# A nanobody against the UPF0250 protein COA42_05480

A leucine ends the chain of the UPF0250 protein COA42_05480, from Gammaproteobacteria, and several side chains of the starting nanobody gathered around it. Structures and outcomes here were computed rather than measured, each effect coming from a comparison of modelled interfaces.

Target: MSEQTPPKIEFPCPDYLIKSMGVATDDYKQAVLAVMDKHAPGYDLDKVTVKPSRNGRFISVTVFIVATGLPQLQAIFDDLKKHPSTKMVL

Starting nanobody: EVQLVESGGGLVQAGGSLRLSCAASGFPLIPNLVYWYRQAPGKEREWVAAITRLGFTEYADSVKGRFTISRDNSKNTVYLQMNSLKPEDTAVYYCNVEEYSSDGKAEEYWGQGTQVTVSS

In silico complex, binder last:
């Protein structure tokens, strides 16, 4: 393998990971999934994971989507970040 | 074999700067989430910064404006530039990577850490 830079993200990008961390309530998981339903319908529900933070005050919701471009990703991040329970989006 | 190696730690006076490096071998960093954590003596390990596949960055409030996470894809390395250091930044700093396989499962890797000591 040559010492090359890793490939750029090409769109559409299947299995693009989004991780959203927020207040540890069942409502928060549903809020994250509603954003995905709006902007990335058809994401794989079997790949959704929820992990609590060490102290239990936050949960991390991880979703894999087909990313269609930067405008879609920006819309997802904006909607997640404006939710009052969101702490961080990656 | 997958390996993470942190470097760049040391002793520095308050107000000074250090740049930490996290070099990965055995896998490319770009498709993964990369984090810096730190652990001060007697305290719980805390998150410091993260960088995503597209280069988006997030920071803990305690370091925002002073620390910058970045990467150099040609060297398969992630950096943490730490400016305006304070004694409360004294800690062992850890690189943490979440590597995702094609089936969506995640593996978590940690480096052994690098000591940063900020004297007043």
């Amino acid at each position: 393998m040559s010492e090359q830079t890793p490939p750029k993200i090409e769109f559409p990008c299947p299995d693009y990971l989004i991780k959203s961390m927020g207040v540890a309530t069942d409502d928060y998981k549903q809020a994250v999934l509603a954003v995905m339903d709006k902007h990335a319908p058809g994401y794989d529900l079997d790949k959704v994971t929820v992990k609590p933070s060490r102290n239990g005050r936050f949960i991390s919701v991880t979703v894999f989507i087909v990313a269609t471009g930067l405008p879609q990703l920006q819309a997802i991040f904006d909607d997640l970040k404006k939710h009052p329970s969101t702490k961080m989006v990656l | 074999e997958v390996q993470l190696v942190e470097s760049g730690g040391g002793l520095v006076q308050a107000g000074g700067s250090l740049r930490l490096s996290c070099a990965a071998s055995g896998f490319p960093l770009i498709p993964n989430l990369v984090y810096w954590y730190r652990q001060a003596p007697g305290k719980e390990r805390e998150w410091v910064a993260a960088i995503t596949r597209l280069g988006f960055t997030e920071y803990a409030d305690s370091v925002k404006g002073r620390f910058t996470i970045s990467r150099d894809n040609s060297k398969n390395t992630v950096y943490l530039q730490m400016n305006s250091l304070k004694p409360e930044d004294t800690a062992v700093y850890y690189c943490n990577v979440e590597e995702y396989s094609s089936d969506g499962k995640a593996e978590e890797y940690w480096g052994q850490g690098t000591q940063v000591t900020v004297s007043s």

Numbering is sequential along each chain, with no antibody scheme applied. All replacements were in the binder, and each variant was built on and compared with the best design so far, the incumbent.

## p.Tyr35Asp

Binder Tyr35, in CDR1, hydrogen-bonded to target Lys19 and lay against the terminal Leu90. With aspartate there, the variant ranked worse and could not be docked reliably. Although its charge complements lysine, aspartate probably lacked the ring's reach and nonpolar surface.

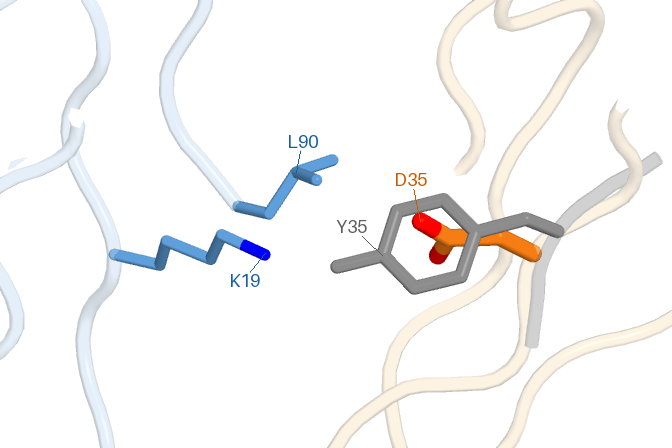
p.Tyr35Asp near Lys19 and Leu90, with the old side chain gray, the new one orange and target residues blue. In every panel, a dashed line is a polar contact in that particular model; some don't hold up in repeat predictions, and the text doesn't count them.

## p.Leu33Asn and p.Arg53Ser

Binder Leu33 (CDR1) touched target Leu17 and Leu90, while Arg53 (CDR2) rested on target Ile9 and Tyr16. The pair was predicted to destabilize the complex greatly, and the binding mode became uncertain. Either replacement may have removed useful packing.

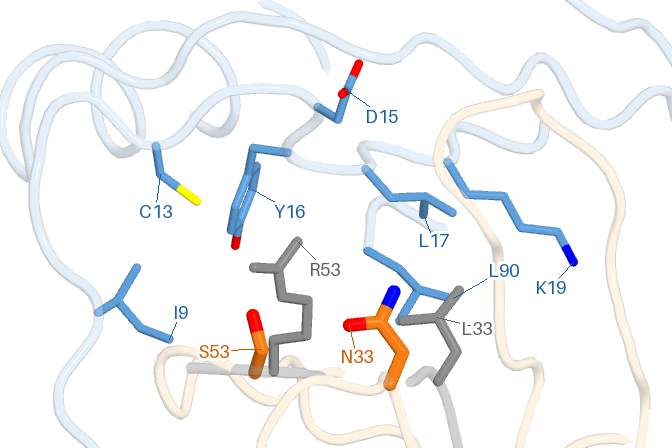
p.Leu33Asn and p.Arg53Ser with target Ile9, Tyr16, Leu17 and Leu90.

## p.Leu33Gly

This replacement alone removed the side chain that met target Leu17 and Leu90. It ranked far worse, with no dependable pose. The starting interface apparently needed nonpolar bulk between those leucines, though glycine may also have loosened the loop.

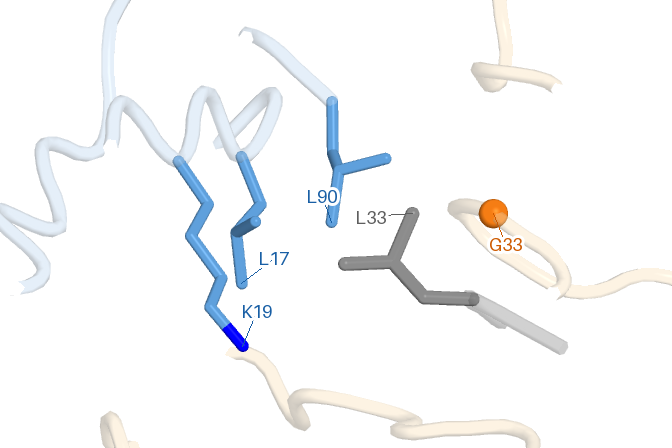
p.Leu33Gly beside target Leu17, Lys19 and Leu90.

## p.Leu33Glu and p.Arg53Phe

Glutamate replaced the leucine facing target Leu17 and Leu90, and phenylalanine the arginine on target Ile9 and Tyr16. A large destabilization was predicted, and placement was again unreliable. Burying a carboxylate among leucines is costly, but the ring's effect could not be separated.

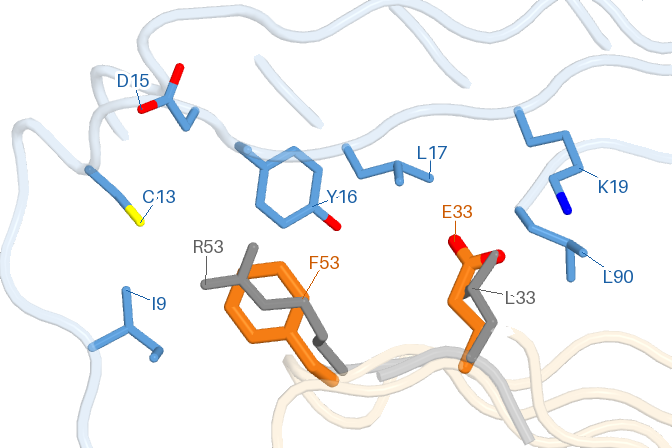
p.Leu33Glu and p.Arg53Phe with target Ile9, Tyr16, Leu17 and Leu90.

## p.Leu33Gln and p.Leu54Val

Binder Leu33 lay on target Leu17 and Leu90, and binder Leu54 (CDR2) on target Ile9, Tyr16 and Leu70. The variant ranked worse and gave no trustworthy geometry. A polar amide and a shortened side chain could each have weakened nonpolar contact.

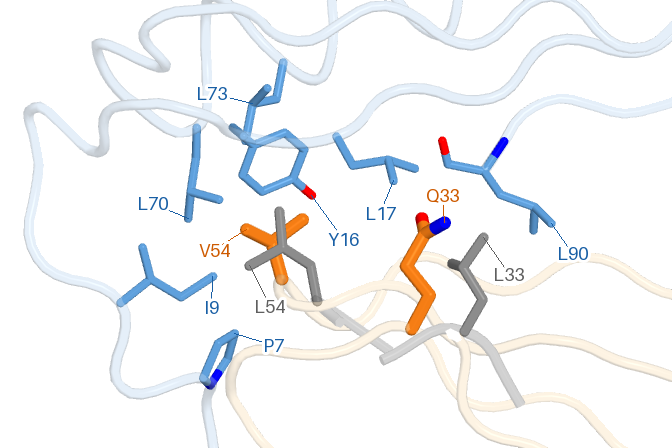
p.Leu33Gln and p.Leu54Val among target Ile9, Tyr16, Leu17, Leu70 and Leu90.

## p.Glu58Ile

Binder Glu58, in CDR2, formed a salt bridge with target Lys81 and leaned on Met88 and Leu90. Isoleucine was predicted to destabilize the complex severely, leaving the pose unresolved. Nonpolar packing apparently could not substitute for the charge pair.

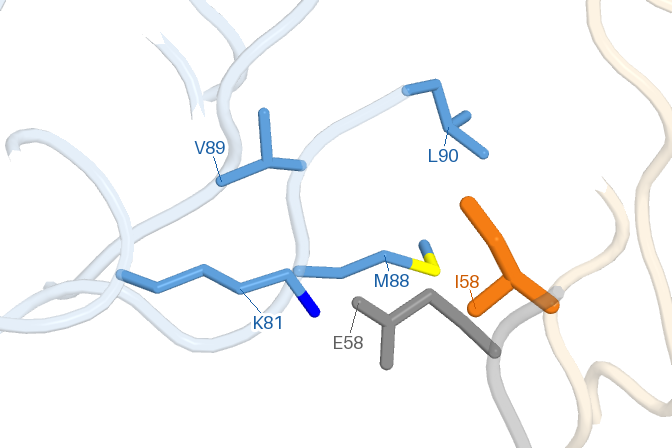
p.Glu58Ile near target Lys81, Met88 and Leu90.

## p.Leu54Lys and p.Glu98Asp

Binder Leu54 contacted target Ile9, Tyr16 and Leu70, and Glu98 (CDR3) paired with target Lys19. Their joint replacement ranked far worse, without a credible docking. Lysine may have brought charge into an oily patch, or the shorter acid may have fallen short of Lys19.

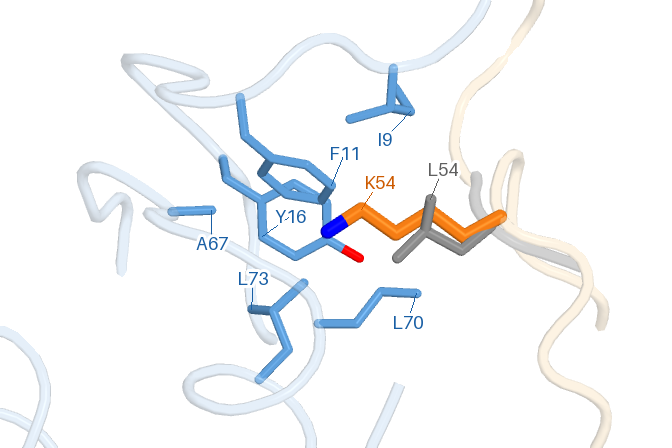
p.Leu54Lys laid onto the earlier design's pose, near target Ile9, Tyr16 and Leu70.

## p.Leu54Tyr

Tyrosine alone now replaced the leucine lying on target Ile9, Tyr16 and Leu70. It was predicted to stabilize the complex, and the variant became the incumbent.

The ring kept Ile9 and Tyr16 but left Leu70 as the pose shifted. Binder Glu44, in the framework, switched its salt bridge from target Arg54 to Arg57. Binder Tyr100 gained target Thr62, while binder Phe56 lost target Phe77. The broad ring may have fitted this surface better, though the benefit could also have come from the repositioning.

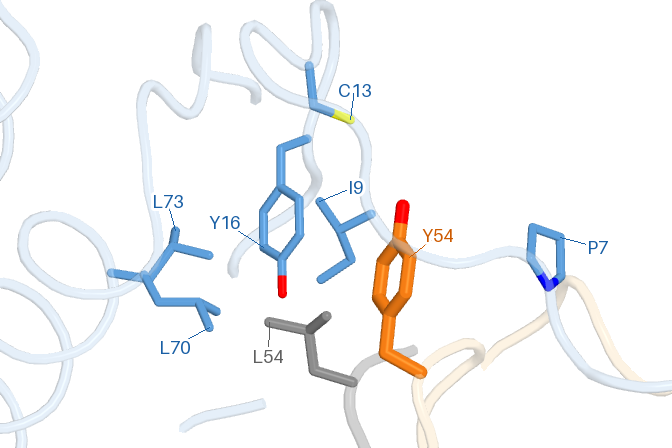
p.Leu54Tyr with target Pro7, Ile9, Tyr16 and Leu70.

## p.Phe56Tyr and p.Ser102Ala

Binder Phe56 (CDR2) now only grazed target Tyr16, and the backbone of Ser102 (CDR3) hydrogen-bonded to target Lys47. This variant ranked worse. Tyr56 reached target Ile9 and Ala102 kept the backbone bond, but binder Arg45 came close to target Arg54. Repulsion between those charges may have contributed.

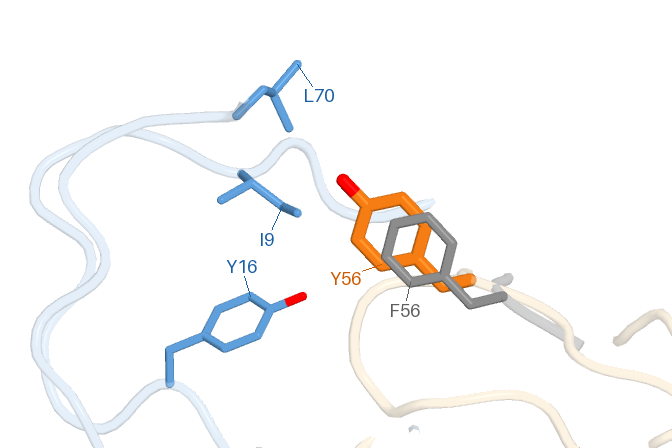
p.Phe56Tyr near target Ile9, Tyr16 and Leu70.

## p.Tyr100His and p.Gly104Tyr

In CDR3, Tyr100 covered target Leu17, Thr62 and Phe64, while Gly104 brushed target Lys47 and Phe64. The ranking was essentially unchanged, and the incumbent stayed.

Tyr104 hydrogen-bonded to target Asp15 and Lys47 and packed against both and Phe64. However, His100 lacked the Thr62 contact, and binder Ser102 lost its bond to Lys47. Gains and losses may have cancelled.

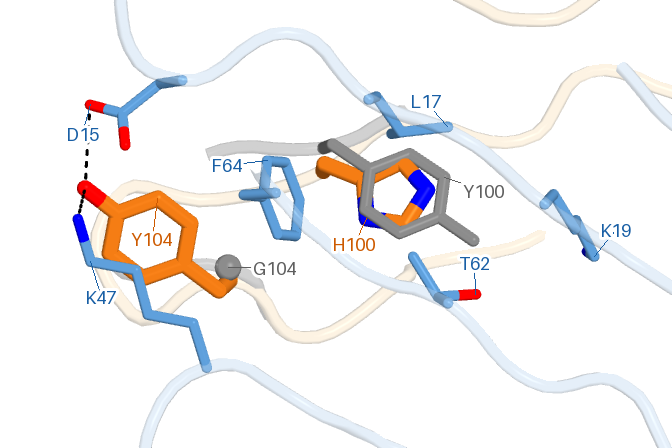
p.Tyr100His and p.Gly104Tyr with target Asp15, Leu17, Lys47, Thr62 and Phe64.

## p.Tyr54Met

Binder Tyr54 sat on target Ile9 and Tyr16. Methionine in its place ranked far worse, even though it kept both and added target Leu70 and Leu73. Binder Arg53 and Phe56 also regained target Ile9 and Phe77, respectively, but Glu44 lost its bridge to target Arg57. That loss and methionine's flexibility may have outweighed the extra packing.

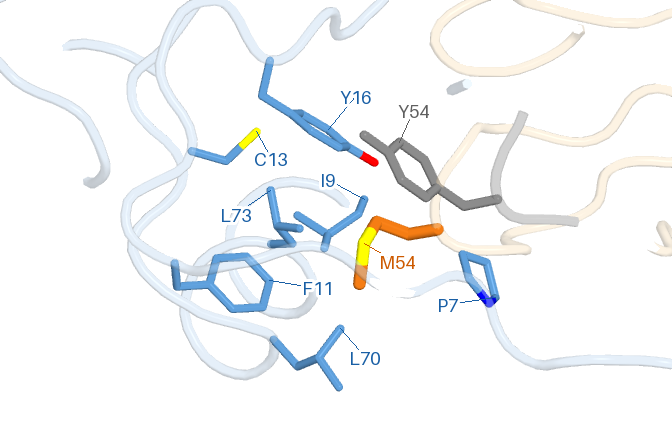
p.Tyr54Met among target Ile9, Tyr16, Leu70 and Leu73.

## p.Glu58Asp and p.Glu99Asp

Binder Glu58 bridged to target Lys81 and touched Met88 and Leu90, whereas Glu99 (CDR3) had no persistent partner. Shortening both acids was predicted to stabilize the complex, and both replacements were carried forward.

Asp58 kept Lys81 and Met88, trading Leu90 for a hydrogen bond to the backbone of target Val89. Asp99 remained unengaged. Binder Tyr35 gained target Met88, Tyr54 gained target Pro7, and Tyr100 bonded to target Lys19. The shorter acid at 58 plausibly allowed closer seating, although it was never tested alone.

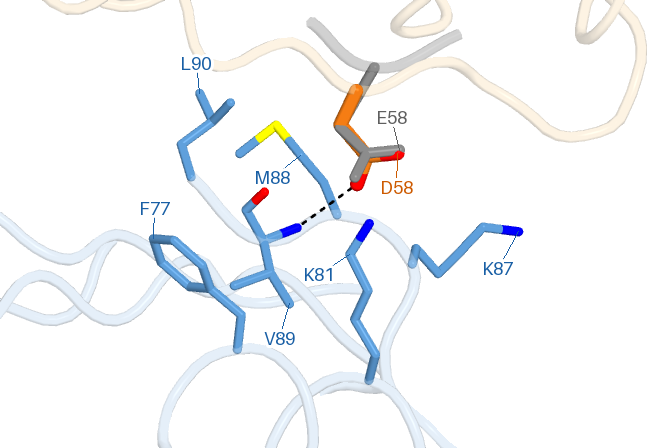
p.Glu58Asp with target Lys81, Met88, Val89 and Leu90.

## p.Tyr100Ile and p.Ala106Tyr

Binder Tyr100 lay on target Leu17, Thr62 and Phe64 and hydrogen-bonded to Lys19 and Thr62. Ala106, also in CDR3, made no lasting contact. The variant ranked better and took over as incumbent.

Ile100 retained only Leu17, while Tyr106 lay against target Lys51. Binder Ser102 exchanged its Lys47 bond for packing on target Asp15 and Phe64, and binder Leu33 left Leu17. The redistributed CDR3 packing may have helped, but neither replacement could be credited separately.

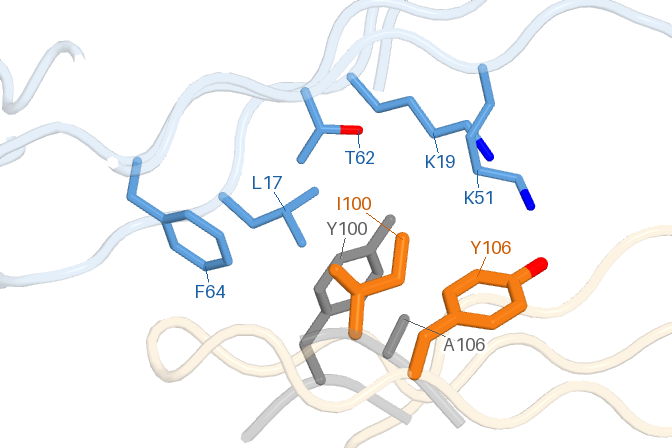
p.Tyr100Ile and p.Ala106Tyr with target Leu17, Lys19, Lys51, Thr62 and Phe64.

## p.Ala50Phe and p.Phe56Val

In CDR2, Ala50 abutted target Leu90, and Phe56 by now touched target Ile9 and Phe77. The pair was predicted to destabilize the complex strongly, and no convincing pose emerged. A ring at 50 could have crowded Leu90, while valine at 56 could have left a gap.

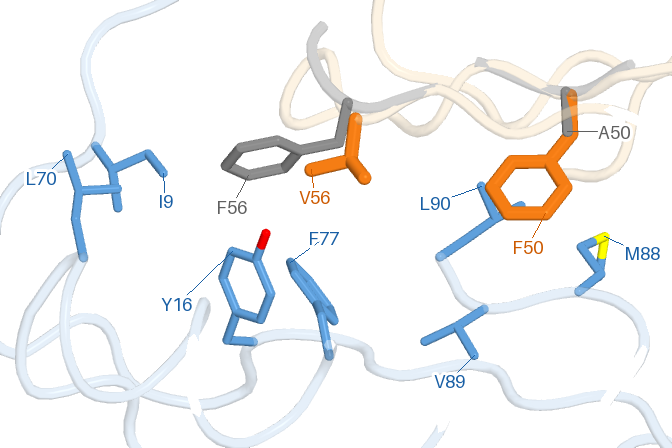
p.Ala50Phe and p.Phe56Val laid onto the earlier design's pose, near target Ile9, Phe77 and Leu90.

## p.Pro31Gly and p.Asp103Arg

Neither binder Pro31 (CDR1) nor Asp103 (CDR3) consistently touched the target. Replacing them ranked worse. The new residues were equally unengaged, while binder Leu33 regained target Leu17 and Phe56 met target Met1. These contacts did not explain the decline.

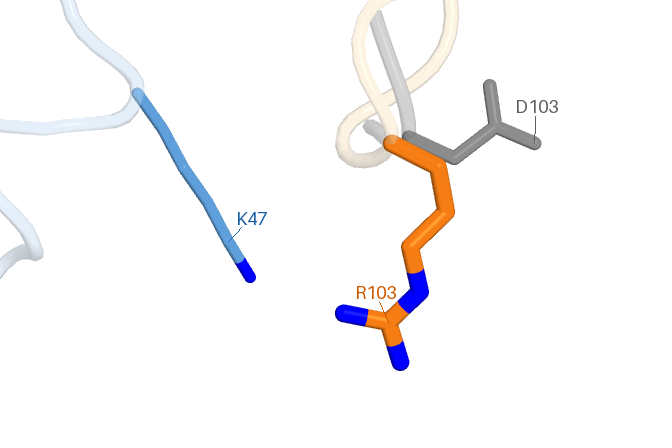
p.Asp103Arg near target Lys47.

## p.Pro28Thr and p.Arg53Glu

Binder Pro28 (CDR1) had no steady partner, and Arg53 merely skimmed target Pro6 and Pro7. The variant ranked far worse. Neither new residue held a contact, binder Glu44 lost target Arg57, and Tyr54 lost target Pro7. Altered loop shape or charge may have acted indirectly.

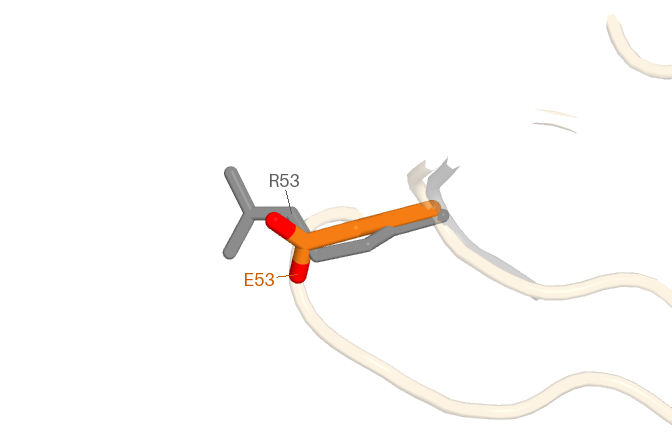
p.Arg53Glu, with no target residue close enough to draw.

## p.Lys105Gly

Binder Lys105, in CDR3, formed no regular contact with the target. Glycine there was predicted to destabilize the complex greatly. It too made no contact, but the pose shifted and binder Tyr54 left target Pro7. Greater loop freedom was a possible cause.

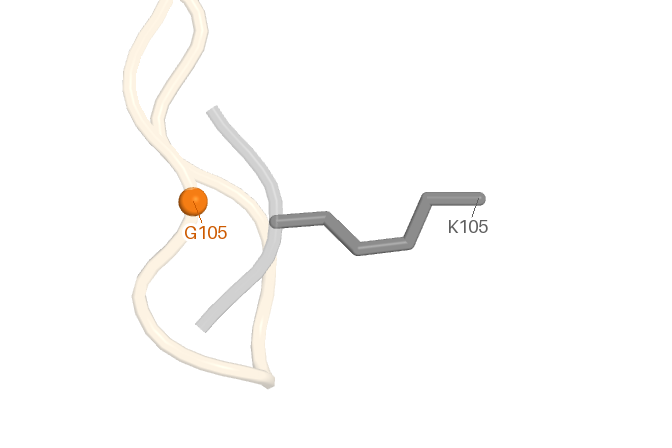
p.Lys105Gly, with no target residue near enough to show.

## p.Tyr35Trp and p.Tyr54Ile

Binder Tyr35 bonded to target Lys19 and packed with Met88 and Leu90, while Tyr54 covered target Pro7, Ile9 and Tyr16. The variant ranked about level and was not adopted.

In a shifted pose, Trp35 kept Met88 and Leu90 and packed on Lys19 without the hydrogen bond. Ile54 exchanged Pro7 for target Leu73. Binder Asn32 gained bonds to the target backbone at Asp15 and Leu17, perhaps offsetting Glu44's loss of target Asn55 and Arg57 and Phe56's loss of Ile9.

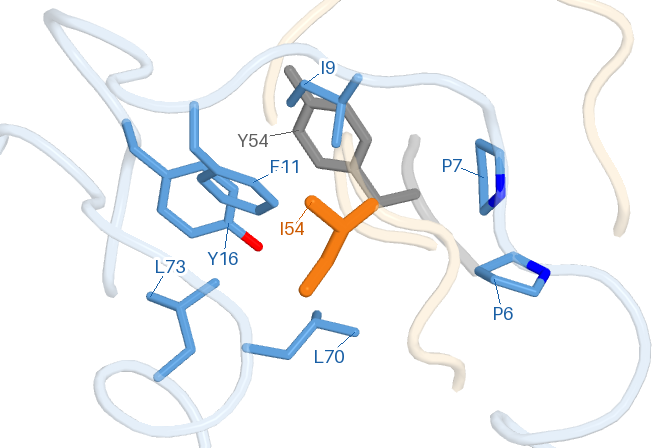
p.Tyr35Trp was accompanied by p.Tyr54Ile, the replacement shown here with target Pro7, Ile9, Tyr16 and Leu73.

## The resulting design

The best design carried p.Leu54Tyr, p.Glu58Asp, p.Glu99Asp, p.Tyr100Ile and p.Ala106Tyr. It ranked far better than the start, with a confidently predicted interface.

Final nanobody: EVQLVESGGGLVQAGGSLRLSCAASGFPLIPNLVYWYRQAPGKEREWVAAITRYGFTDYADSVKGRFTISRDNSKNTVYLQMNSLKPEDTAVYYCNVEDISSDGKYEEYWGQGTQVTVSS

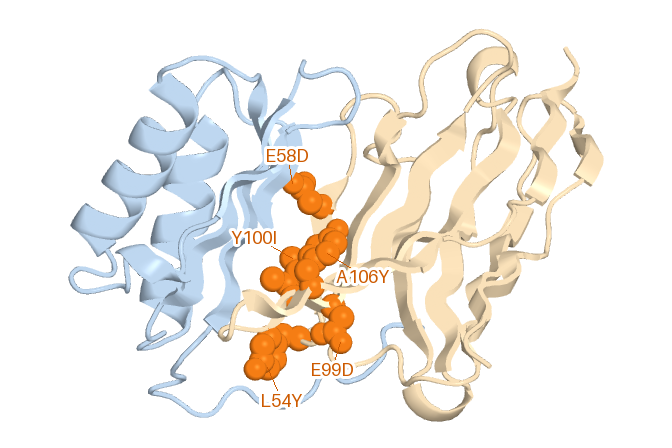
The whole final complex, with the target pale blue, the binder pale orange and side chains that differ from the start as orange spheres.

## What the target wants

The predictions favored a nonpolar cradle for target Met88 and Leu90, built from an aromatic residue at binder position 35, Trp47, a small Ala50 and Thr52. Beside it, binder Tyr54 and Phe56 together covered target Pro7, Ile9, Tyr16 and Phe77. In CDR3, the favored combination placed Ile100 on target Leu17, Ser102 on Asp15 and Phe64, and Tyr106 on Lys51.

Binder acids met the target's positive charges: Asp58 at Lys81, Glu98 at Lys19 and Glu44 at Arg57.

The predictions disfavored aspartate at binder position 35, methionine at 54, isoleucine at 58 and glycine at 33 or 105. Paired replacements also cast doubt on polar residues at 33, lysine at 54, bulk at 50 and the loss of proline at 28 or 31. Extra contacts did not guarantee a better ranking, and residues without contacts were not always free to change.